User: The target is a winged helix-turn-helix transcriptional regulator: MKKIKYGAFCELYGKSLRNRALEYVLELNRLDFAVGDLAREIGISRPKAYQIIGELEKEELVRKSRIVGGTQLYVLNETDGRVKILRKAFRECLKSVMEYHEAGKIALSA
The starting minibinder is: NEKEKEEIEGYETQLELIKLLRFVNWLIAKRKMGFKDYDKALEIAEKAINAGSVEEQKKYVKELKKLLKEVEKQ

This is the structural model for those sequences.
């Protein structure tokens, strides 16, 4: 059984499967993805992954991009105002952890 | 056909890049990566994303993987 690896975004906003899937999409920057690969990579069932991505698509947070080898790919809907907010929040979560990392090293040295 | 095979190979290489980008974020969460290494990782990742061929993309994917292995050892 594979453990789900939660990043800084999930640590702050909650360790739900929806947030982990959203974090996966945010981690990719502008790269598109197959839902089956998302399921495999974050350790959830394919039916659950399709349910979550379908919900995100209905909410217009992700959109269909292209078809590769018969498989529909999806990508973050980067023009959506809420997506812009999420991308900034994700980047700030990462920066905050790195700031604490650097500050912790200085504190230990003192 | 050859076009379809090329698209599939291209996505397979992209999936490797995706795994490395996730690993970067994991290393940050584990407190193993600071700003200098993060900036370097993103620079290599951008080159991989903007690569003009699958072969060029594979080059930068390999370079990124090497960097992240060194960062993980710290």
């Amino acid at each position: 059984m594979k453990k789900i690896k939660y990043g800084a975004f999930c640590e702050l906003y909650g360790k739900s499967l929806r947030n982990r899937a959203l974090e996966y999409v945010l981690e990719l920057n502008r790269l598109d993805f197959a839902v089956g690969d998302l399921a495999r990579e974050i350790g959830i069932s394919r039916p659950k992954a399709y349910q979550i991505i379908g919900e995100l698509e209905k909410e217009e947070l992700v959109r269909k991009s292209r078809i590769v080898g018969g498989t529909q790919l999806y990508v973050l809907n980067e023009t959506d105002g809420r997506v812009k907010i999420l991308r900034k929040a994700f980047r700030e979560c990462l920066k905050s952890v790195m700031e604490y990392h650097e500050a912790g090293k200085i504190a230990l040295s003192a | 056909n050859e076009k379809e095979k090329e698209e599939i190979e291209g996505y397979e290489t992209q999936l490797e890049l995706i795994k490395l980008l996730r690993f970067v974020n994991w290393l940050i969460a584990k407190r193993k990566m600071g700003f200098k290494d993060y900036d370097k990782a993103l620079e290599i990742a951008e080159k991989a994303i903007n690569a003009g061929s699958v072969e060029e993309q594979k080059k930068y994917v390999k370079e990124l993987k090497k960097l992240l292995k060194e960062v993980e050892k710290q």
Where does it sit?

Expert: Its first helix lies across the target's Tyr24, Leu28 and Leu31, amid the acidic Glu27, Asp32, Asp37 and Glu41. That helix's far end and the second helix meet the target's Leu94 and Met98. All structures and outcomes here are computed by a structural model, so they are plausible but untested.

User: What happens when the first step swaps the binder's Ala29Val and Arg31Gly?

Expert: Predicted affinity increases, and this becomes the running best. Position 29, ending the first helix, trades contact with the target's Gly7 for a backbone hydrogen bond to its His101. Loop position 31 keeps its own backbone bond to His101, which needs no arginine side chain. Neither swap can be credited alone.

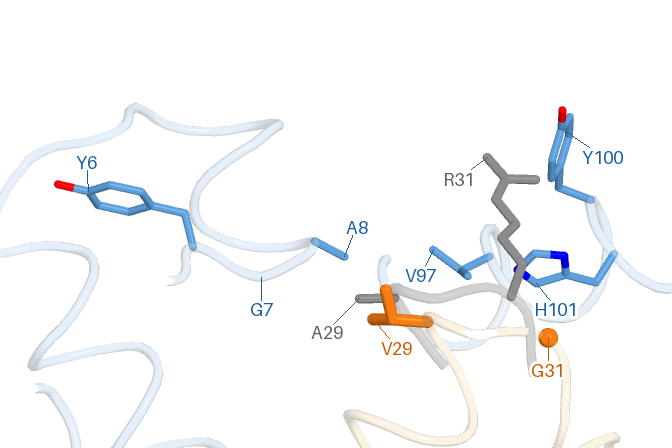
Ala29Val and Arg31Gly near the target's Gly7 and His101, with old side chains gray, new ones orange and target residues blue. Only one of the repeated predictions is pictured each time, with dashes for its possible hydrogen bonds; the description keeps to bonds found in a majority of the models.

User: How about Gln14Asp with Asn25Ile, both in the first helix?

Expert: The rank is about unchanged, so neither is kept. Gln14 hydrogen-bonds to the target's Asp32 and Arg66. Aspartate forms a salt bridge with Arg66 but sits near Asp32, so attraction and repulsion may cancel. Ile25 touches the target's Glu27 and Leu94, as asparagine does.

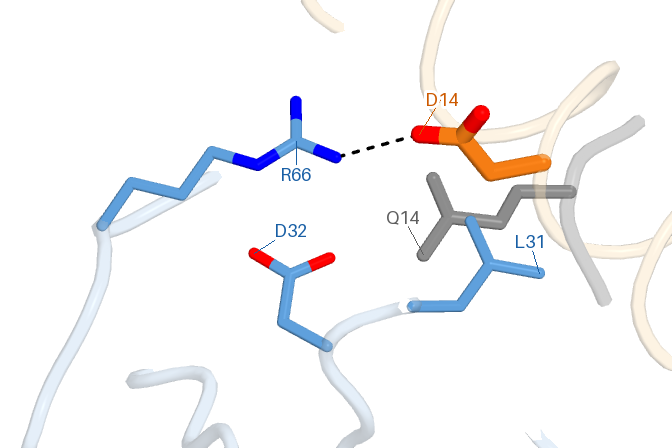
Gln14Asp beside the target's Leu31, Asp32 and Arg66.

User: And Gln14Lys, Asn25Glu and Val29Thr?

Expert: That design ranks lower. Lys14 mirrors the aspartate, pairing with the target's Asp32 while approaching its positive Arg66. Glu25 brings negative charge near the target's Glu23 and Glu27, a plausible cost. Thr29 retains the backbone bond.

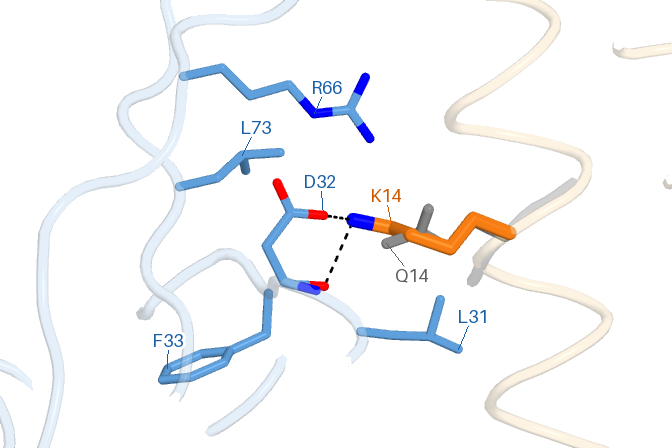
Gln14Lys beside the target's Asp32 and Arg66.

User: What do Glu7Ala, Phe35Pro and Tyr38Phe do?

Expert: Predicted affinity holds roughly steady, and the running best stays. Position 7 only grazes the target either way. In the second helix, proline gives up Phe35's packing against the target's Lys95, Met98 and Glu99, while Phe38 still meets Met98. The large ring at 35 seems dispensable.

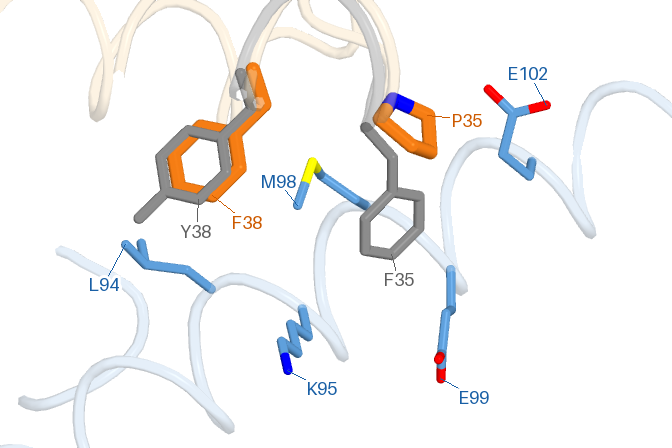
Phe35Pro and Tyr38Phe facing the target's Lys95, Met98 and Glu99.

User: Suppose Phe35Pro comes with Trp26Ile and Lys30Glu instead.

Expert: This ranks higher, and all three carry forward. Ile26 rests against the target's Lys5, where tryptophan has no stable contact in the previous best. Pro35 meets the target's Glu102, and position 30 still just brushes His101. The binder's Asn25 also gains contact with the target's Gly7 and hydrogen bonds to Glu23 and the Ala8 backbone. The helix may seat better, though no single swap is shown to be responsible.

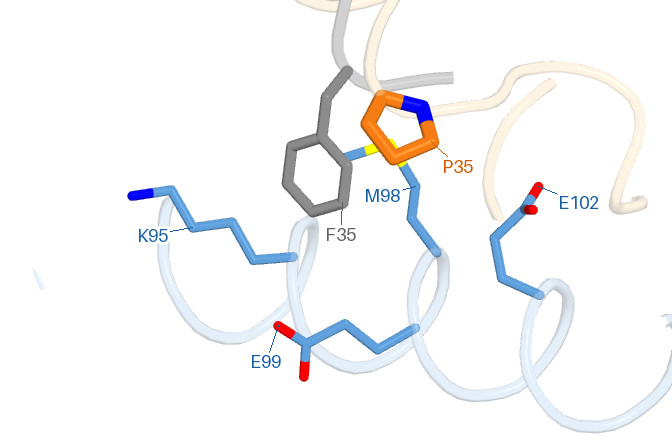
Phe35Pro beside the target's Met98 and Glu102.

User: What about Arg22Glu and Asn25Phe?

Expert: Predicted affinity decreases sharply, and the model cannot place the binder reliably. Arg22 normally lies against the target's Glu27 and forms a salt bridge with Glu41, so glutamate would probably be repelled. Phenylalanine cannot make Asn25's side-chain hydrogen bonds. Without a trustworthy structure, both explanations are tentative.

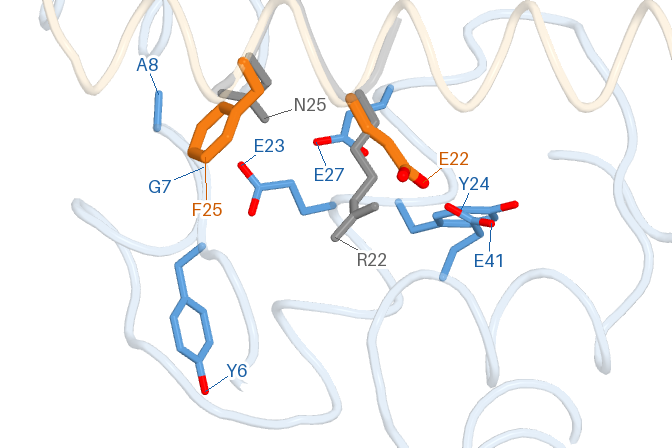
Arg22Glu and Asn25Phe laid onto the earlier design's pose, near the target's Glu23, Glu27 and Glu41.

User: How do Leu15Tyr and Val29Phe fare?

Expert: They rank lower. Tyr15 keeps leucine's contact with the target's Asp37 and adds hydrogen bonds to Arg40 and Glu41, but the binder's Lys19 loses its salt bridge to Glu41. In the running best, Val29 now nestles against the target's Gly7 and Ala8. Phenylalanine loses that fit, perhaps through bulk.

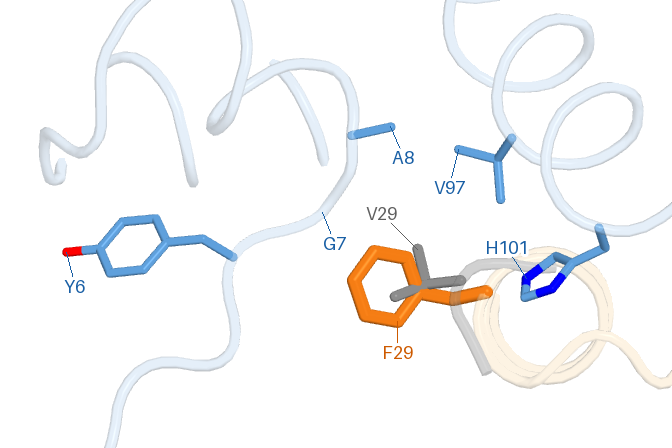
Val29Phe near the target's Gly7, Ala8 and His101.

User: And Leu17Trp, Val29Ala and Glu30Ile?

Expert: The design ranks far lower. Leu17 sits against the target's Leu31, which tryptophan hardly reaches. Ala29 loses the target's Gly7 and Ala8, while Ile30 remains marginal to the interface. Two weakened packing sites may account for the drop.

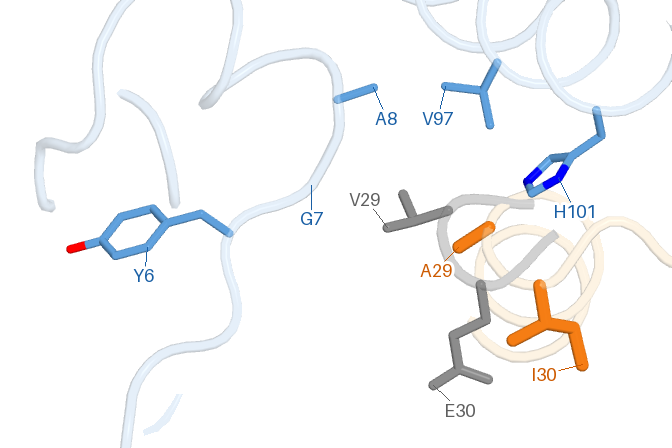
Val29Ala and Glu30Ile near the target's Gly7, Ala8 and His101.

User: What follows from Leu15Trp, Gly31His and Asn50Gln?

Expert: A large decrease in predicted affinity. Trp15 spreads onto the target's Glu41, and the binder's Lys19 loses its salt bridge there, as with Tyr15. Rings at 15 may crowd that pairing. His31 adds contact with the target's His101, but Gln50, in the second helix, drops asparagine's hydrogen bond to the target's Arg30.

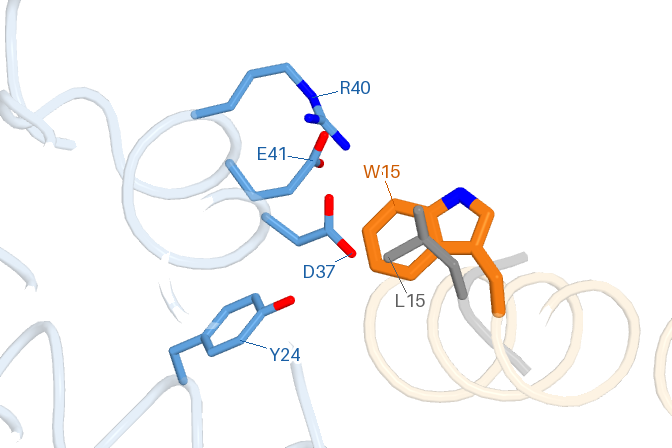
Leu15Trp beside the target's Asp37, Arg40 and Glu41.

User: What about Gln14Arg with Lys19Tyr?

Expert: The pair ranks much lower. Arg14 forms a salt bridge with the target's Asp32, but approaches Arg66 and loses glutamine's packing on Leu31. Tyr19 only skims the target's Glu41 and lacks the charge to replace lysine's salt bridge. Either could be costly.

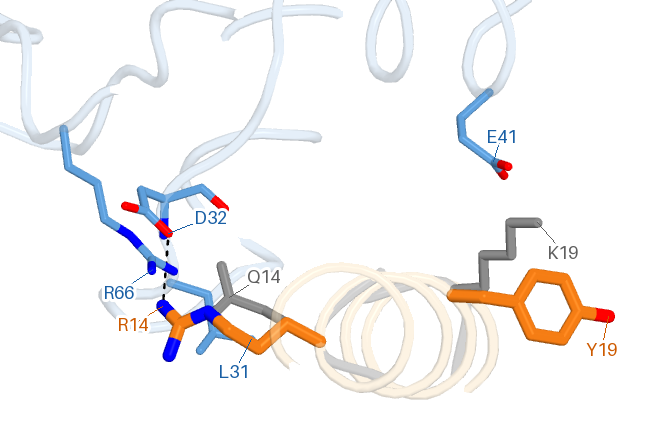
Gln14Arg and Lys19Tyr near the target's Asp32, Glu41 and Arg66.

User: And Val29Leu with Glu30Lys?

Expert: Predicted affinity decreases. Leu29 contacts the target's Val97 instead of Gly7 and Ala8, and the binder's Asn25 loses its bonds to the target's Ala8 and Glu23. Lys30 hardly meets the target. Valine's compact, nonpolar branch may suit this spot best, though every alternative comes with other swaps.

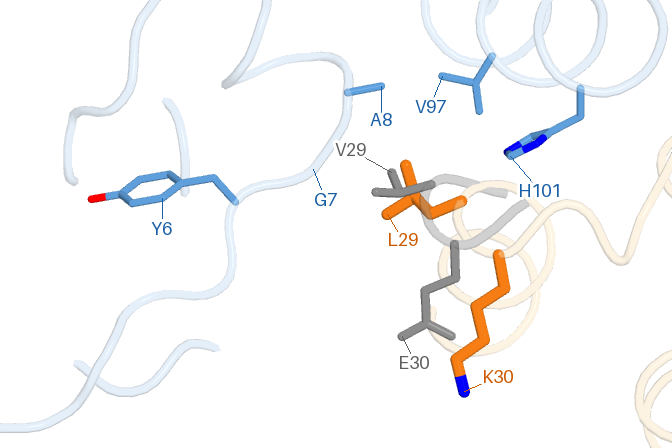
Val29Leu and Glu30Lys near the target's Gly7, Ala8 and Val97.

User: How does Lys19Tyr do alongside Ile49Phe?

Expert: It ranks far below the running best. Again the salt bridge to the target's Glu41 disappears. Phe49 keeps the target's Leu31 but shifts from Asn29 to Arg30, and the binder's Glu46 and Asn50 lose their hydrogen bonds to that loop. The ring may disturb its neighbors.

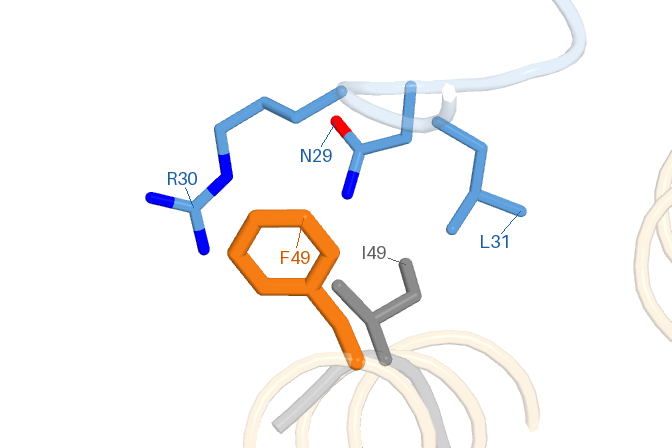
Ile49Phe against the target's Asn29, Arg30 and Leu31.

User: What happens with Leu15Lys and Leu17Trp?

Expert: Predicted affinity decreases steeply. Lys15 gives up packing on the target's Asp37 and sits near its Arg40, likely a repulsive pairing. Trp17 does contact the target's Leu31 this time, but the binder's Asn25 loses its bonds to the target's Ala8 and Glu23.

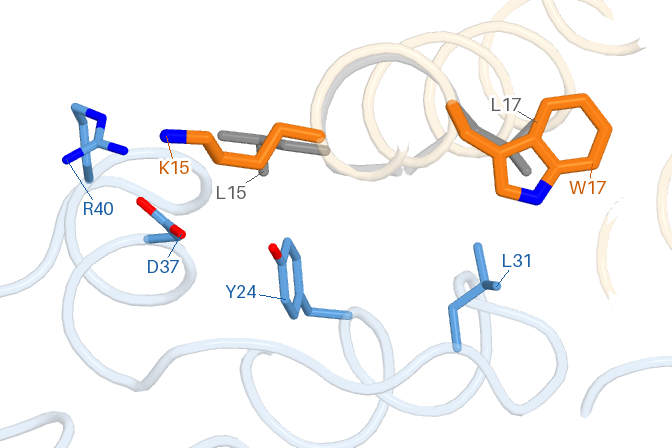
Leu15Lys and Leu17Trp near the target's Leu31, Asp37 and Arg40.

User: And Val54Thr with Glu72Asp, in the third helix?

Expert: This ranks higher and becomes the running best. Neither position has a lasting target contact before or after, and the binder's Tyr11 loses contact with the target's Phe33. The contacts don't explain the gain.

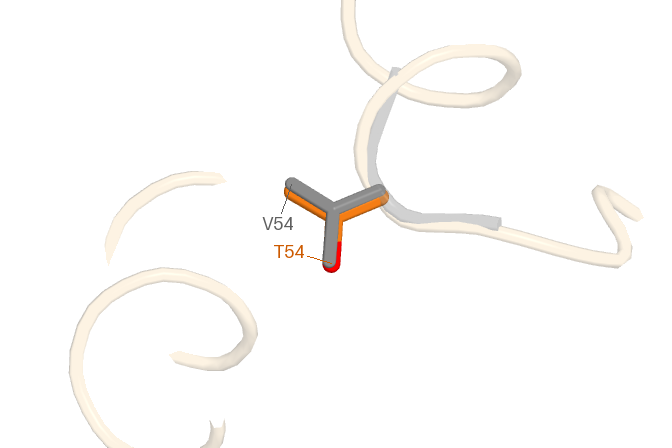
Val54Thr, with no target residue close enough to draw.

User: What do Tyr38Phe and Leu67Phe give?

Expert: About the same rank, so they are left out. Phe38 packs against the target's Leu94 and Met98 just as tyrosine does, suggesting again that the hydroxyl matters little. Position 67 stays off the interface.

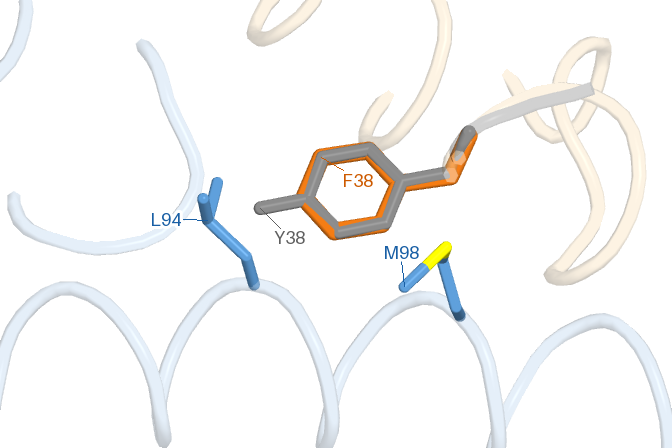
Tyr38Phe against the target's Leu94 and Met98.

User: And Glu7Ala with Gln57Met?

Expert: Predicted affinity is essentially unchanged, and the running best stands. Glu7 grazes the target's Ile67 and Val68, alanine only Val68. Position 57, in the third helix, makes no stable target contact with either side chain.

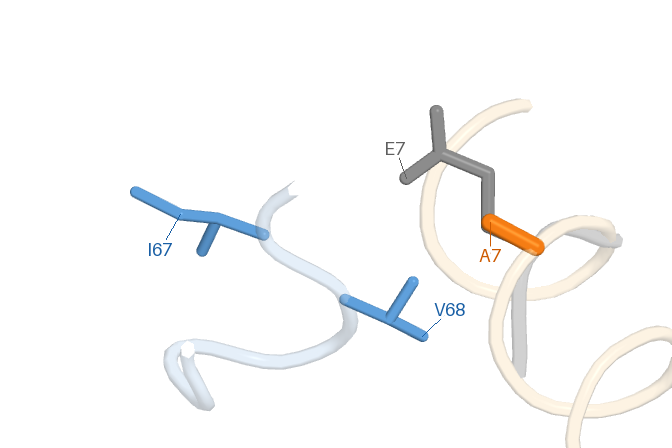
Glu7Ala near the target's Ile67 and Val68.

User: Which design is best overall?

Expert: The one carrying Trp26Ile, Ala29Val, Lys30Glu, Arg31Gly, Phe35Pro, Val54Thr and Glu72Asp. It ranks far higher than the start, with a confidently predicted interface.

Its sequence is: NEKEKEEIEGYETQLELIKLLRFVNILIVEGKMGPKDYDKALEIAEKAINAGSTEEQKKYVKELKKLLKEVDKQ

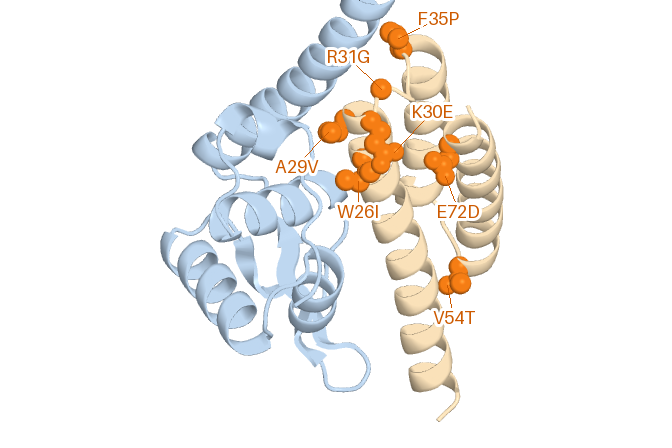
The final complex, with the target pale blue, the binder pale orange and side chains that differ from the start as orange spheres.

User: So what does this target want from a binder?

Expert: The predictions favor a first helix that combines compact packing with matched charges. Binder Leu17, Ile18 and Leu21, helped by Ile49 from the second helix, cover the target's Tyr24, Leu28 and Leu31. Binder Ile28 and an aromatic ring at 38 cover its Leu94 and Met98. Binder Lys19 and Arg22 supply positive charge near the target's Glu41 and Glu27, while Tyr11 and Leu15 meet its Asp37.

Neutral Gln14 suits the spot between the target's Asp32 and Arg66, though aspartate appears tolerated. At the helix's far end, the predictions favor Asn25 for hydrogen bonding, Ile26 against the target's Lys5, and Val29 against its Gly7 and Ala8, with the binder's backbone bonding to His101. Binder Glu46 and Asn50 hold the target's Asn29 and Arg30.

They disfavor large rings at binder positions 15, 17, 19, 29 and 49, positive charge at 14 or 15, and negative charge at 22 or 25. Since every step combines swaps, these preferences are inferences rather than isolated effects.